The target is the bacterial large ribosomal subunit protein bL21.

Target sequence: MAKFAIIKTGGKQYIVTPGMKLKIEKITPPKEGGLINFGEILAVGDNEEAKIEFGKPFLNGRKVSAELVSEGRGKKVTITRFHSKTRYHKKKGHRQPFSEVLIKDIA

Starting nanobody (VHH), numbered sequentially along the chain: QLQLVESGGGLVQAGGSMRLSCAASGSVSNYLVGWHRQAPGKQRELVAAIRGGLAGPDDSVKGRFTISRDNTKNTVYLQMNSLKVEDTAVYYCARYSYEDNGPIYWGQGTQVTVSS

Here is the predicted structure of the unmutated complex.
Amino acid sequence: MAKFAIIKTGGKQYIVTPGMKLKIEKITPPKEGGLINFGEILAVGDNEEAKIEFGKPFLNGRKVSAELVSEGRGKKVTITRFHSKTRYHKKKGHRQPFSEVLIKDIA
Amino acid sequence: QLQLVESGGGLVQAGGSMRLSCAASGSVSNYLVGWHRQAPGKQRELVAAIRGGLAGPDDSVKGRFTISRDNTKNTVYLQMNSLKVEDTAVYYCARYSYEDNGPIYWGQGTQVTVSS
């Protein structure tokens, strides 16, 4: 692949490439037809230019865009009683919400 | 679970050299492995990374730091030369996952202290 990026979203970091589908922490959906733009980019690698550019901690002159593809729930999370109401139902059914995105461009 | 153990840190005089090692309990080939550092009161920053044949130090340390990998030992190295007081930090290695929402595996960190 010619380019990749390391992005941070929802407190997590991901390595991404254009055309990649990726499940990330749930985000607010963009307006209909809008692109998601990731603002916290730690690095961009370019295999054709044989270099990696790093942020301090984030790159301000680079852009990673995506489309929202779907939303759902991921792996179960075991939650042990941090709030005393209905803990049984939360423990059994809780799955972490996610957004699935298609990476469009790393510019 | 992948385990990463940094070693090689310590006290060094400005202008000196030091090599950090990041030994992994599993494969690091074909993964992005990065060296991060965190100075007191500062955010953790990525200063070098290696992925396949692509490697690079950050521009602020360019010409002084070199990252390399020995796949037979599952170890990534950070060679640091011409050290400056501002290089004082805890240095962490990290291996990135390619799985959806996969974890970043972090080492415990190794302290580098550069004295004037």

All structures and outcomes here are computational: each ranking comes from a predicted interface, not from an assay.

Round 1 introduces Y96N and I104V in the binder's CDR3. Tyr96 packs against target Ile6 and Gln13 and hydrogen-bonds to the latter, while Ile104 also rests on Gln13. The variant ranks lower, leaving the starting design as the incumbent. No reliable complex is predicted. Both side chains shrink, which may weaken packing around target Gln13, but their effects cannot be separated.

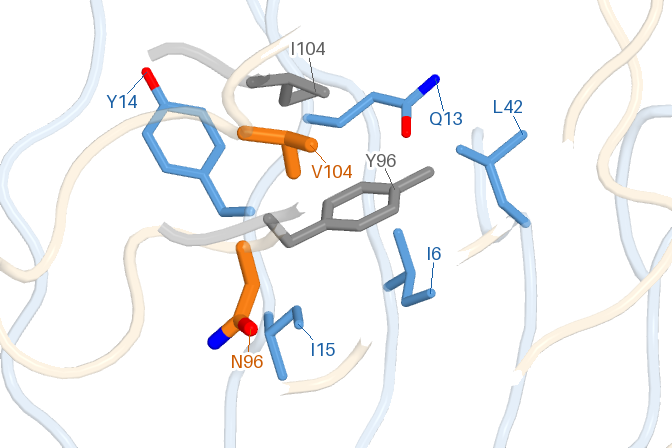
Y96N and I104V near target Ile6, Gln13 and Ile15, with old side chains in gray, new ones in orange and target residues in blue. Here and below, any dashes link polar atoms that lie close in one sampled model; the discussion ignores those that don't recur across predictions.

Round 2 tests L54W in CDR2, where the leucine sits among target Phe4, Ala50, Lys51 and Ile52. The mutation is predicted to be severely damaging. The binder can no longer be placed with confidence, plausibly because the indole is too large for a site that accommodates leucine.

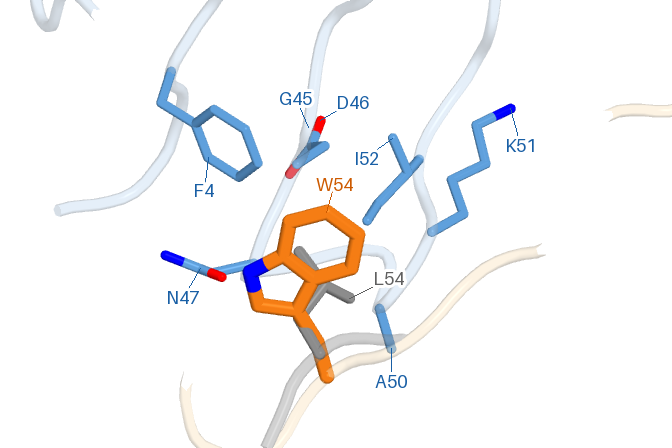
L54W laid onto the earlier design's pose, with target Phe4, Ala50, Lys51 and Ile52.

Round 3 combines L54A with Y98L and N101D in CDR3. Leu54 occupies the site beside target Phe4, Tyr98 lies against target Ile15, and Asn101 grazes target Tyr14. This combination ranks worse than the incumbent, and its binding mode is uncertain. Alanine would give up much of the leucine's hydrophobic contact, so position 54 may need a medium-sized side chain, although either CDR3 mutation could contribute.

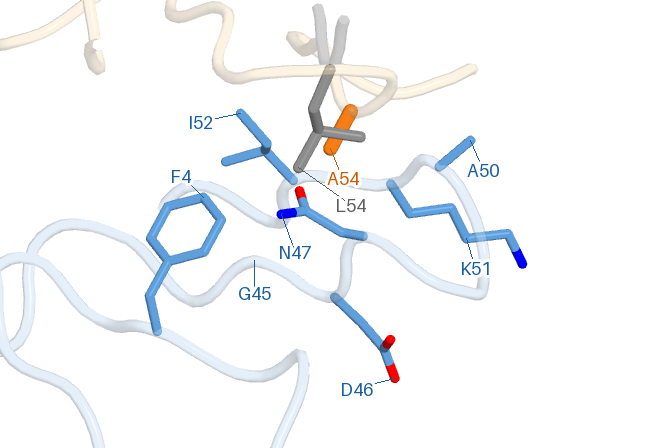
L54A among target Phe4, Ala50, Lys51 and Ile52.

In round 4, A55L changes a CDR2 alanine in marginal contact with target Ile52, and I104T changes the isoleucine resting on target Gln13. The pair ranks far lower. Without a dependable pose, it is unclear whether extra bulk at position 55 or polarity at 104 is responsible.

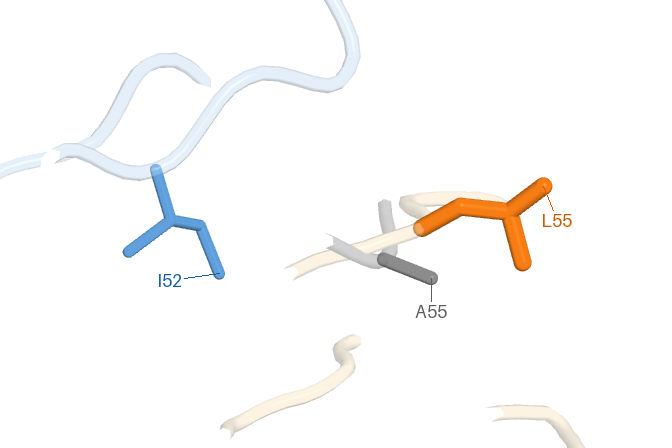
A55L beside target Ile52.

Round 5 makes the single mutation R51Y in CDR2, where the arginine lies across target Phe4 and Ile15. Tyrosine ranks worse and yields no well-defined complex. Although this target surface is nonpolar, a flexible chain of methylene groups may follow it better than a rigid ring.

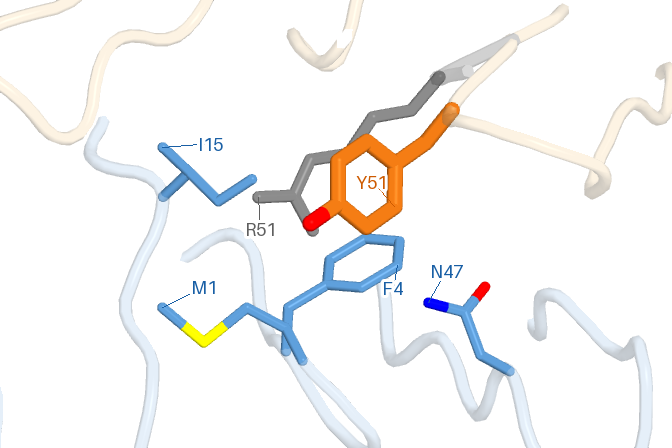
R51Y with target Met1, Phe4, Ile15 and Asn47.

Round 6 brings together L32W, D58I and N101P. Leu32 in CDR1 covers target Phe4, Ile6 and Ile15; Asp58 in CDR2 meets target Phe54 and forms a salt bridge with Lys56; binder Asn101 brushes target Tyr14. The set is predicted to be damaging, and no trustworthy pose emerges. Crowding of the hydrophobic patch, removal of the charge pair and a proline constraint on CDR3 are all possible causes.

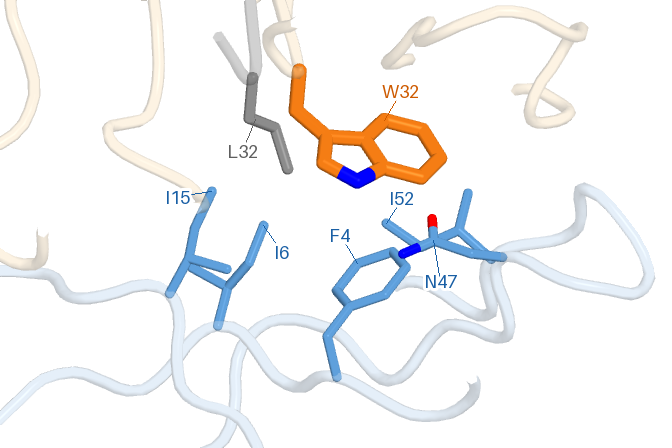
L32W facing target Phe4, Ile6 and Ile15.

Round 7 pairs P57I in CDR2 with N101L. The original residues make only glancing contact, with target Phe54 and Tyr14 respectively. The variant ranks much worse, so the starting design is still the incumbent. Its placement is unresolved, and such light original contacts do not explain so large a drop.

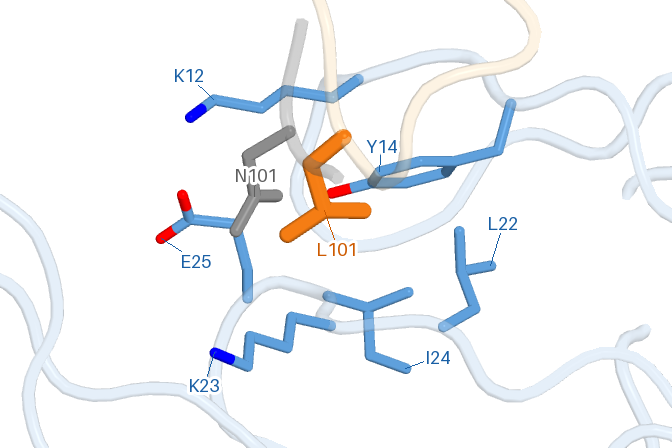
N101L laid onto the earlier design's pose, near target Tyr14, Leu22 and Lys23.

Round 8 applies R51K and P103L. Arg51 contacts target Phe4 and Ile15, whereas Pro103 in CDR3 has no consistent partner. The pair ranks higher and becomes the incumbent. Lys51 keeps the arginine's contacts, and Leu103 reaches target Tyr14. Binder Tyr98 extends to target Val16 and Thr17, while Tyr96 trades packing against target Gln13 for Ile15. Replacing the proline may both add nonpolar contact and let CDR3 settle along the target strand, though neither mutation is tested alone.

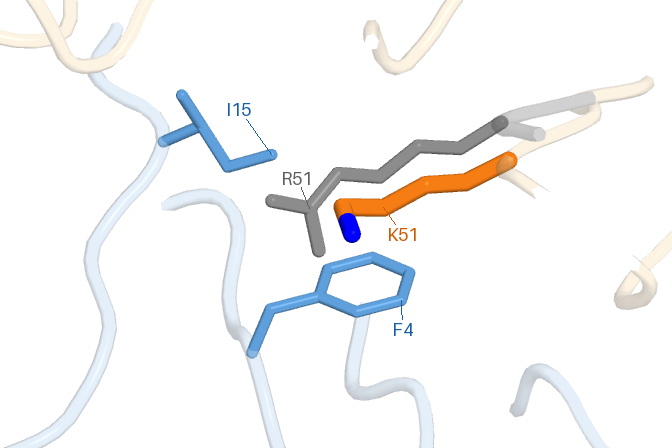
R51K against target Phe4 and Ile15.

Round 9 examines G102I, at a CDR3 glycine whose backbone hydrogen-bonds to that of target Ile15. It ranks lower than the incumbent. Ile102 makes no persistent contact, and the backbone bond disappears. Binder Tyr98 loses target Val16 and Thr17, and binder Asn101 loses target Lys23, although Asp58 gains a salt bridge to target Lys56 and Tyr96 regains packing with target Gln13. A branched side chain probably disturbs the close approach that glycine allows.

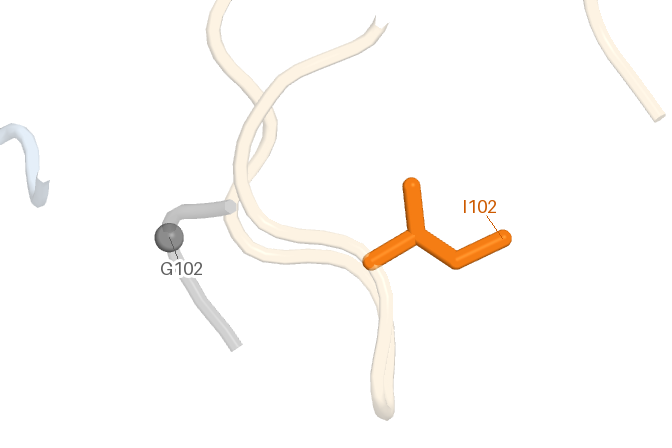
G102I with the old binder laid onto the new pose and no target residue close enough to be drawn.

Round 10 tests P57A, at the proline that skims target Phe54. The mutation is predicted to be advantageous and is carried forward. Ala57 touches the same ring just as lightly, so the contacts do not account for the gain. A small, less constrained residue may suit this part of CDR2, which would also fit the result with isoleucine in round 7.

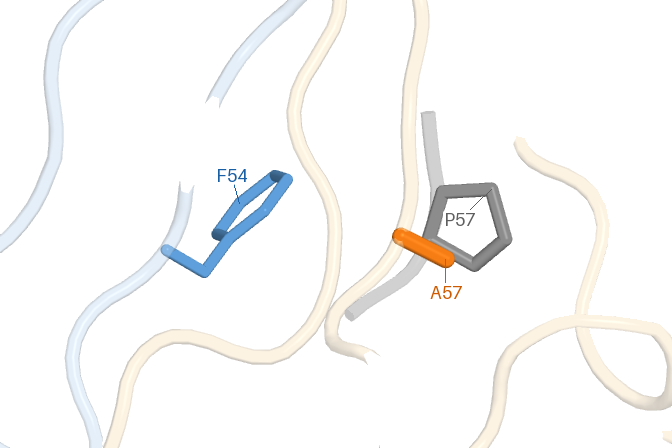
P57A next to target Phe54.

Round 11 introduces Y96N and I104A. In the incumbent, Tyr96 packs against target Ile6 and Ile15 and hydrogen-bonds to Gln13, on which binder Ile104 also rests. The variant ranks better and takes over as incumbent. Asn96 retains only target Ile15, Ala104 has no stable contact, and Tyr98 leaves target Ile15, Val16 and Thr17. However, binder Asn101 gains packing and a backbone hydrogen bond with target Ile15, and framework Leu46 reaches target Leu42. Since Y96N also appears in the lower-ranked round 1 variant, the benefit may depend on alanine at 104 or on the intervening mutations.

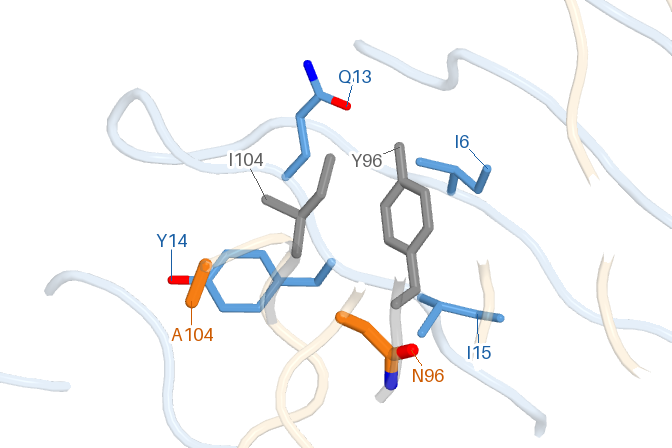
Y96N and I104A with target Ile6, Gln13, Tyr14 and Ile15.

In round 12, the mutations are G56F and L103M. Gly56 in CDR2 lies at the edge of target Ile52 and Phe54. Leu103 contacts target Gln13 and Tyr14 and shares a backbone hydrogen bond with Gln13. The result ranks far lower, with no credible bound arrangement. A phenyl ring may not fit where glycine sits, although loss of the leucine could also matter.

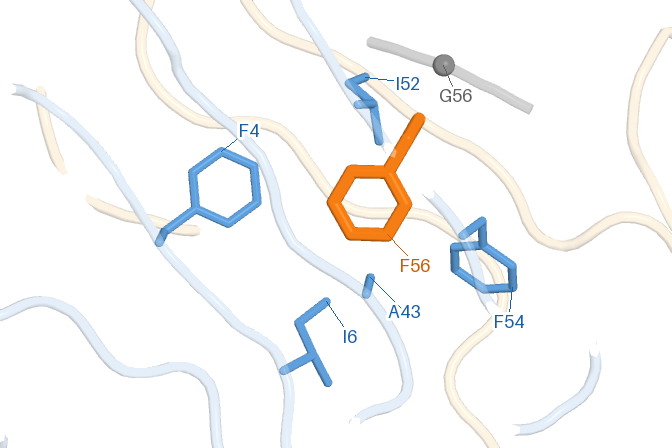
G56F near target Phe4, Ile52 and Phe54.

Round 13 combines N30D, A55S and N96Y. Asn30 in CDR1 has no regular contact, Ala55 grazes target Ile52, and Asn96 touches target Ile15. This variant ranks higher, and all three mutations enter the incumbent. The restored Tyr96 spans target Ile6, Gln13, Tyr14 and Ile15 and hydrogen-bonds to Gln13, while Asp30 and Ser55 add no contacts. Framework Gln43 and Glu45 reach target Pro57, and binder Asp58 forms its salt bridge with target Lys56. Binder Leu46 loses target Leu42, and Leu54 loses target Gly45 and Asn47. The broad aromatic contact is a plausible source of the gain, but it is not isolated.

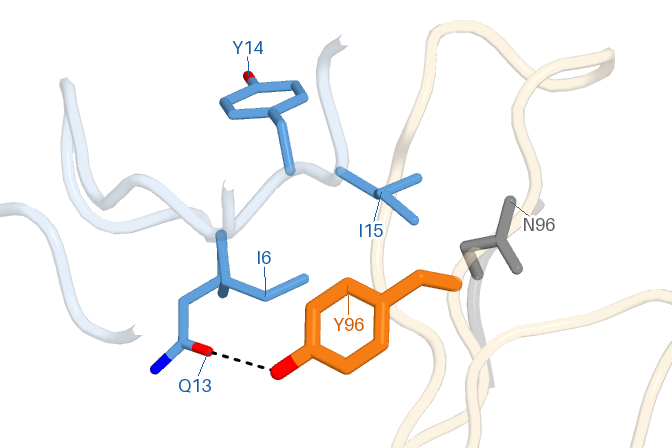
N96Y with target Ile6, Gln13, Tyr14 and Ile15.

Round 14 makes S55R, at the serine bordering target Ile52. The mutation is predicted to be tolerated, ranking about level, and the incumbent keeps serine. Arginine is in equally faint contact, suggesting that this side chain points largely away from the interface.

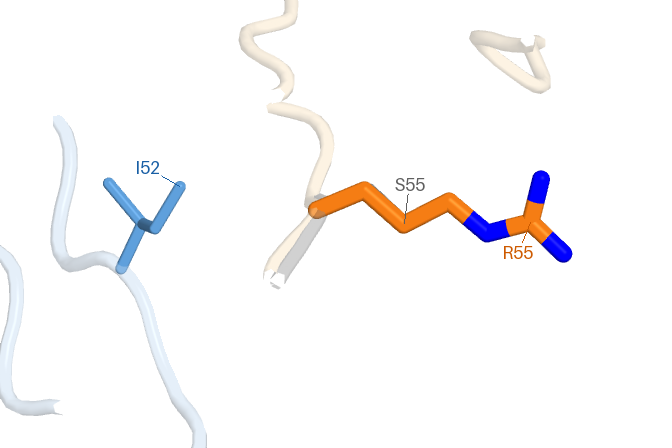
S55R beside target Ile52.

Round 15 pairs K51R with G102Y. Lys51 lies on target Phe4 and Ile15, and Gly102 bonds to the backbone of target Ile15. The variant ranks worse. Arg51 keeps only Phe4, while Tyr102 preserves the backbone bond and adds packing with target Ile15, Met20 and Leu22. Binder Tyr98 loses target Val16 and Thr17, as it does in round 9. Bulk at 102 may therefore shift the loop unfavorably even when it adds contacts, though the return to arginine may share the cost.

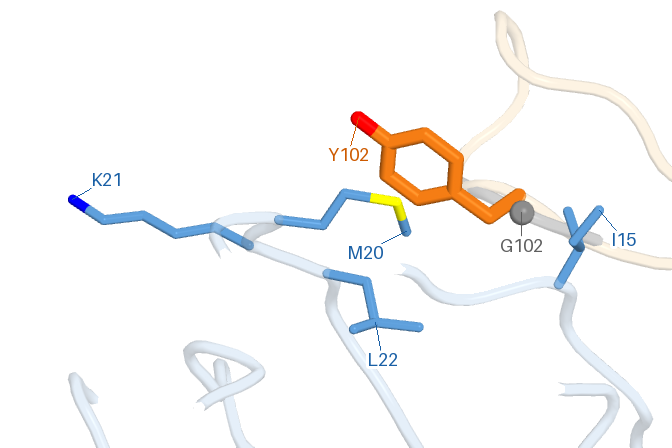
G102Y with target Ile15, Met20, Lys21 and Leu22.

Round 16 tests Y98E, at a tyrosine now spread over target Ile15, Val16, Thr17 and Met20. The ranking is essentially unchanged, and the incumbent stands. Glu98 contacts only Ile15, and binder Leu54 picks up target Asn47. The ring's wider contacts appear to contribute little, so their loss in rounds 9 and 15 is more likely a sign of loop movement than the cause of those results.

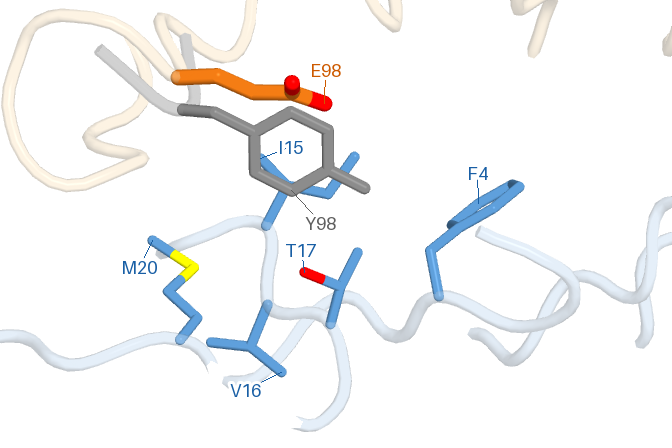
Y98E with target Ile15, Val16, Thr17 and Met20.

Round 17 introduces Y96H, L103E and A104Q. Tyr96 covers target Ile6 and Gln13 through Ile15, Leu103 lies against target Lys12 and Tyr14, and Ala104 meets target Gln13 through packing and a backbone hydrogen bond. Together they are predicted to be strongly damaging. His96 keeps target Tyr14 and Ile15 but loses Ile6 and Gln13, including the hydrogen bond, and the framework contacts with target Pro57 vanish. Glu103 retains target Tyr14 and forms a salt bridge with Lys12, while Gln104 preserves the alanine's contacts. The new charge pair apparently cannot offset the lost packing, but no single mutation can be blamed.

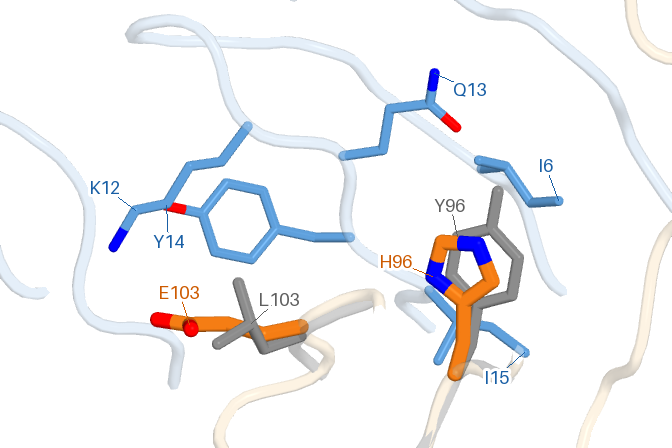
Y96H and L103E with target Ile6, Lys12, Gln13, Tyr14 and Ile15.

The best design overall is the round 13 variant, which ranks far higher than the start and has a confidently predicted interface. It differs from the start by N30D, R51K, A55S, P57A, P103L and I104A.

Final sequence: QLQLVESGGGLVQAGGSMRLSCAASGSVSDYLVGWHRQAPGKQRELVAAIKGGLSGADDSVKGRFTISRDNTKNTVYLQMNSLKVEDTAVYYCARYSYEDNGLAYWGQGTQVTVSS

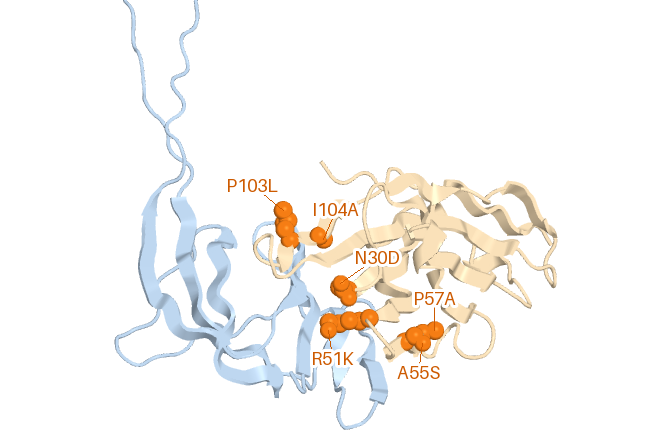
The final complex, with the target in pale blue, the binder in pale orange and side chains that differ from the start as orange spheres.

The predictions favor a binder that covers the hydrophobic strand residues Phe4, Ile6, Ile15 and Ile52 of the target with moderately sized or flexible side chains: leucine at binder positions 32 and 54, and lysine at 51. Tyrosine at 96 extends that coverage and hydrogen-bonds to target Gln13, although asparagine is accommodated in one background. Binder Leu46, Ala49 and Asp58 gather around target Phe54, with the aspartate also pairing with target Lys56, and alanine is preferred to proline at binder position 57.

In CDR3, the favored arrangement is glycine at 102, leucine at 103 and alanine at 104, giving backbone hydrogen bonds to target Gln13 and Ile15 and nonpolar contact with Tyr14. Binder positions 55 and 98 each tolerate a charged replacement. The clearest substitutions to avoid are tryptophan at 54, tyrosine at 51 and isoleucine at 102. Large residues at 32, 56 and 57, and tyrosine at 102, are also suspect, though only from combined mutations. An added contact or salt bridge does not by itself ensure stronger predicted binding.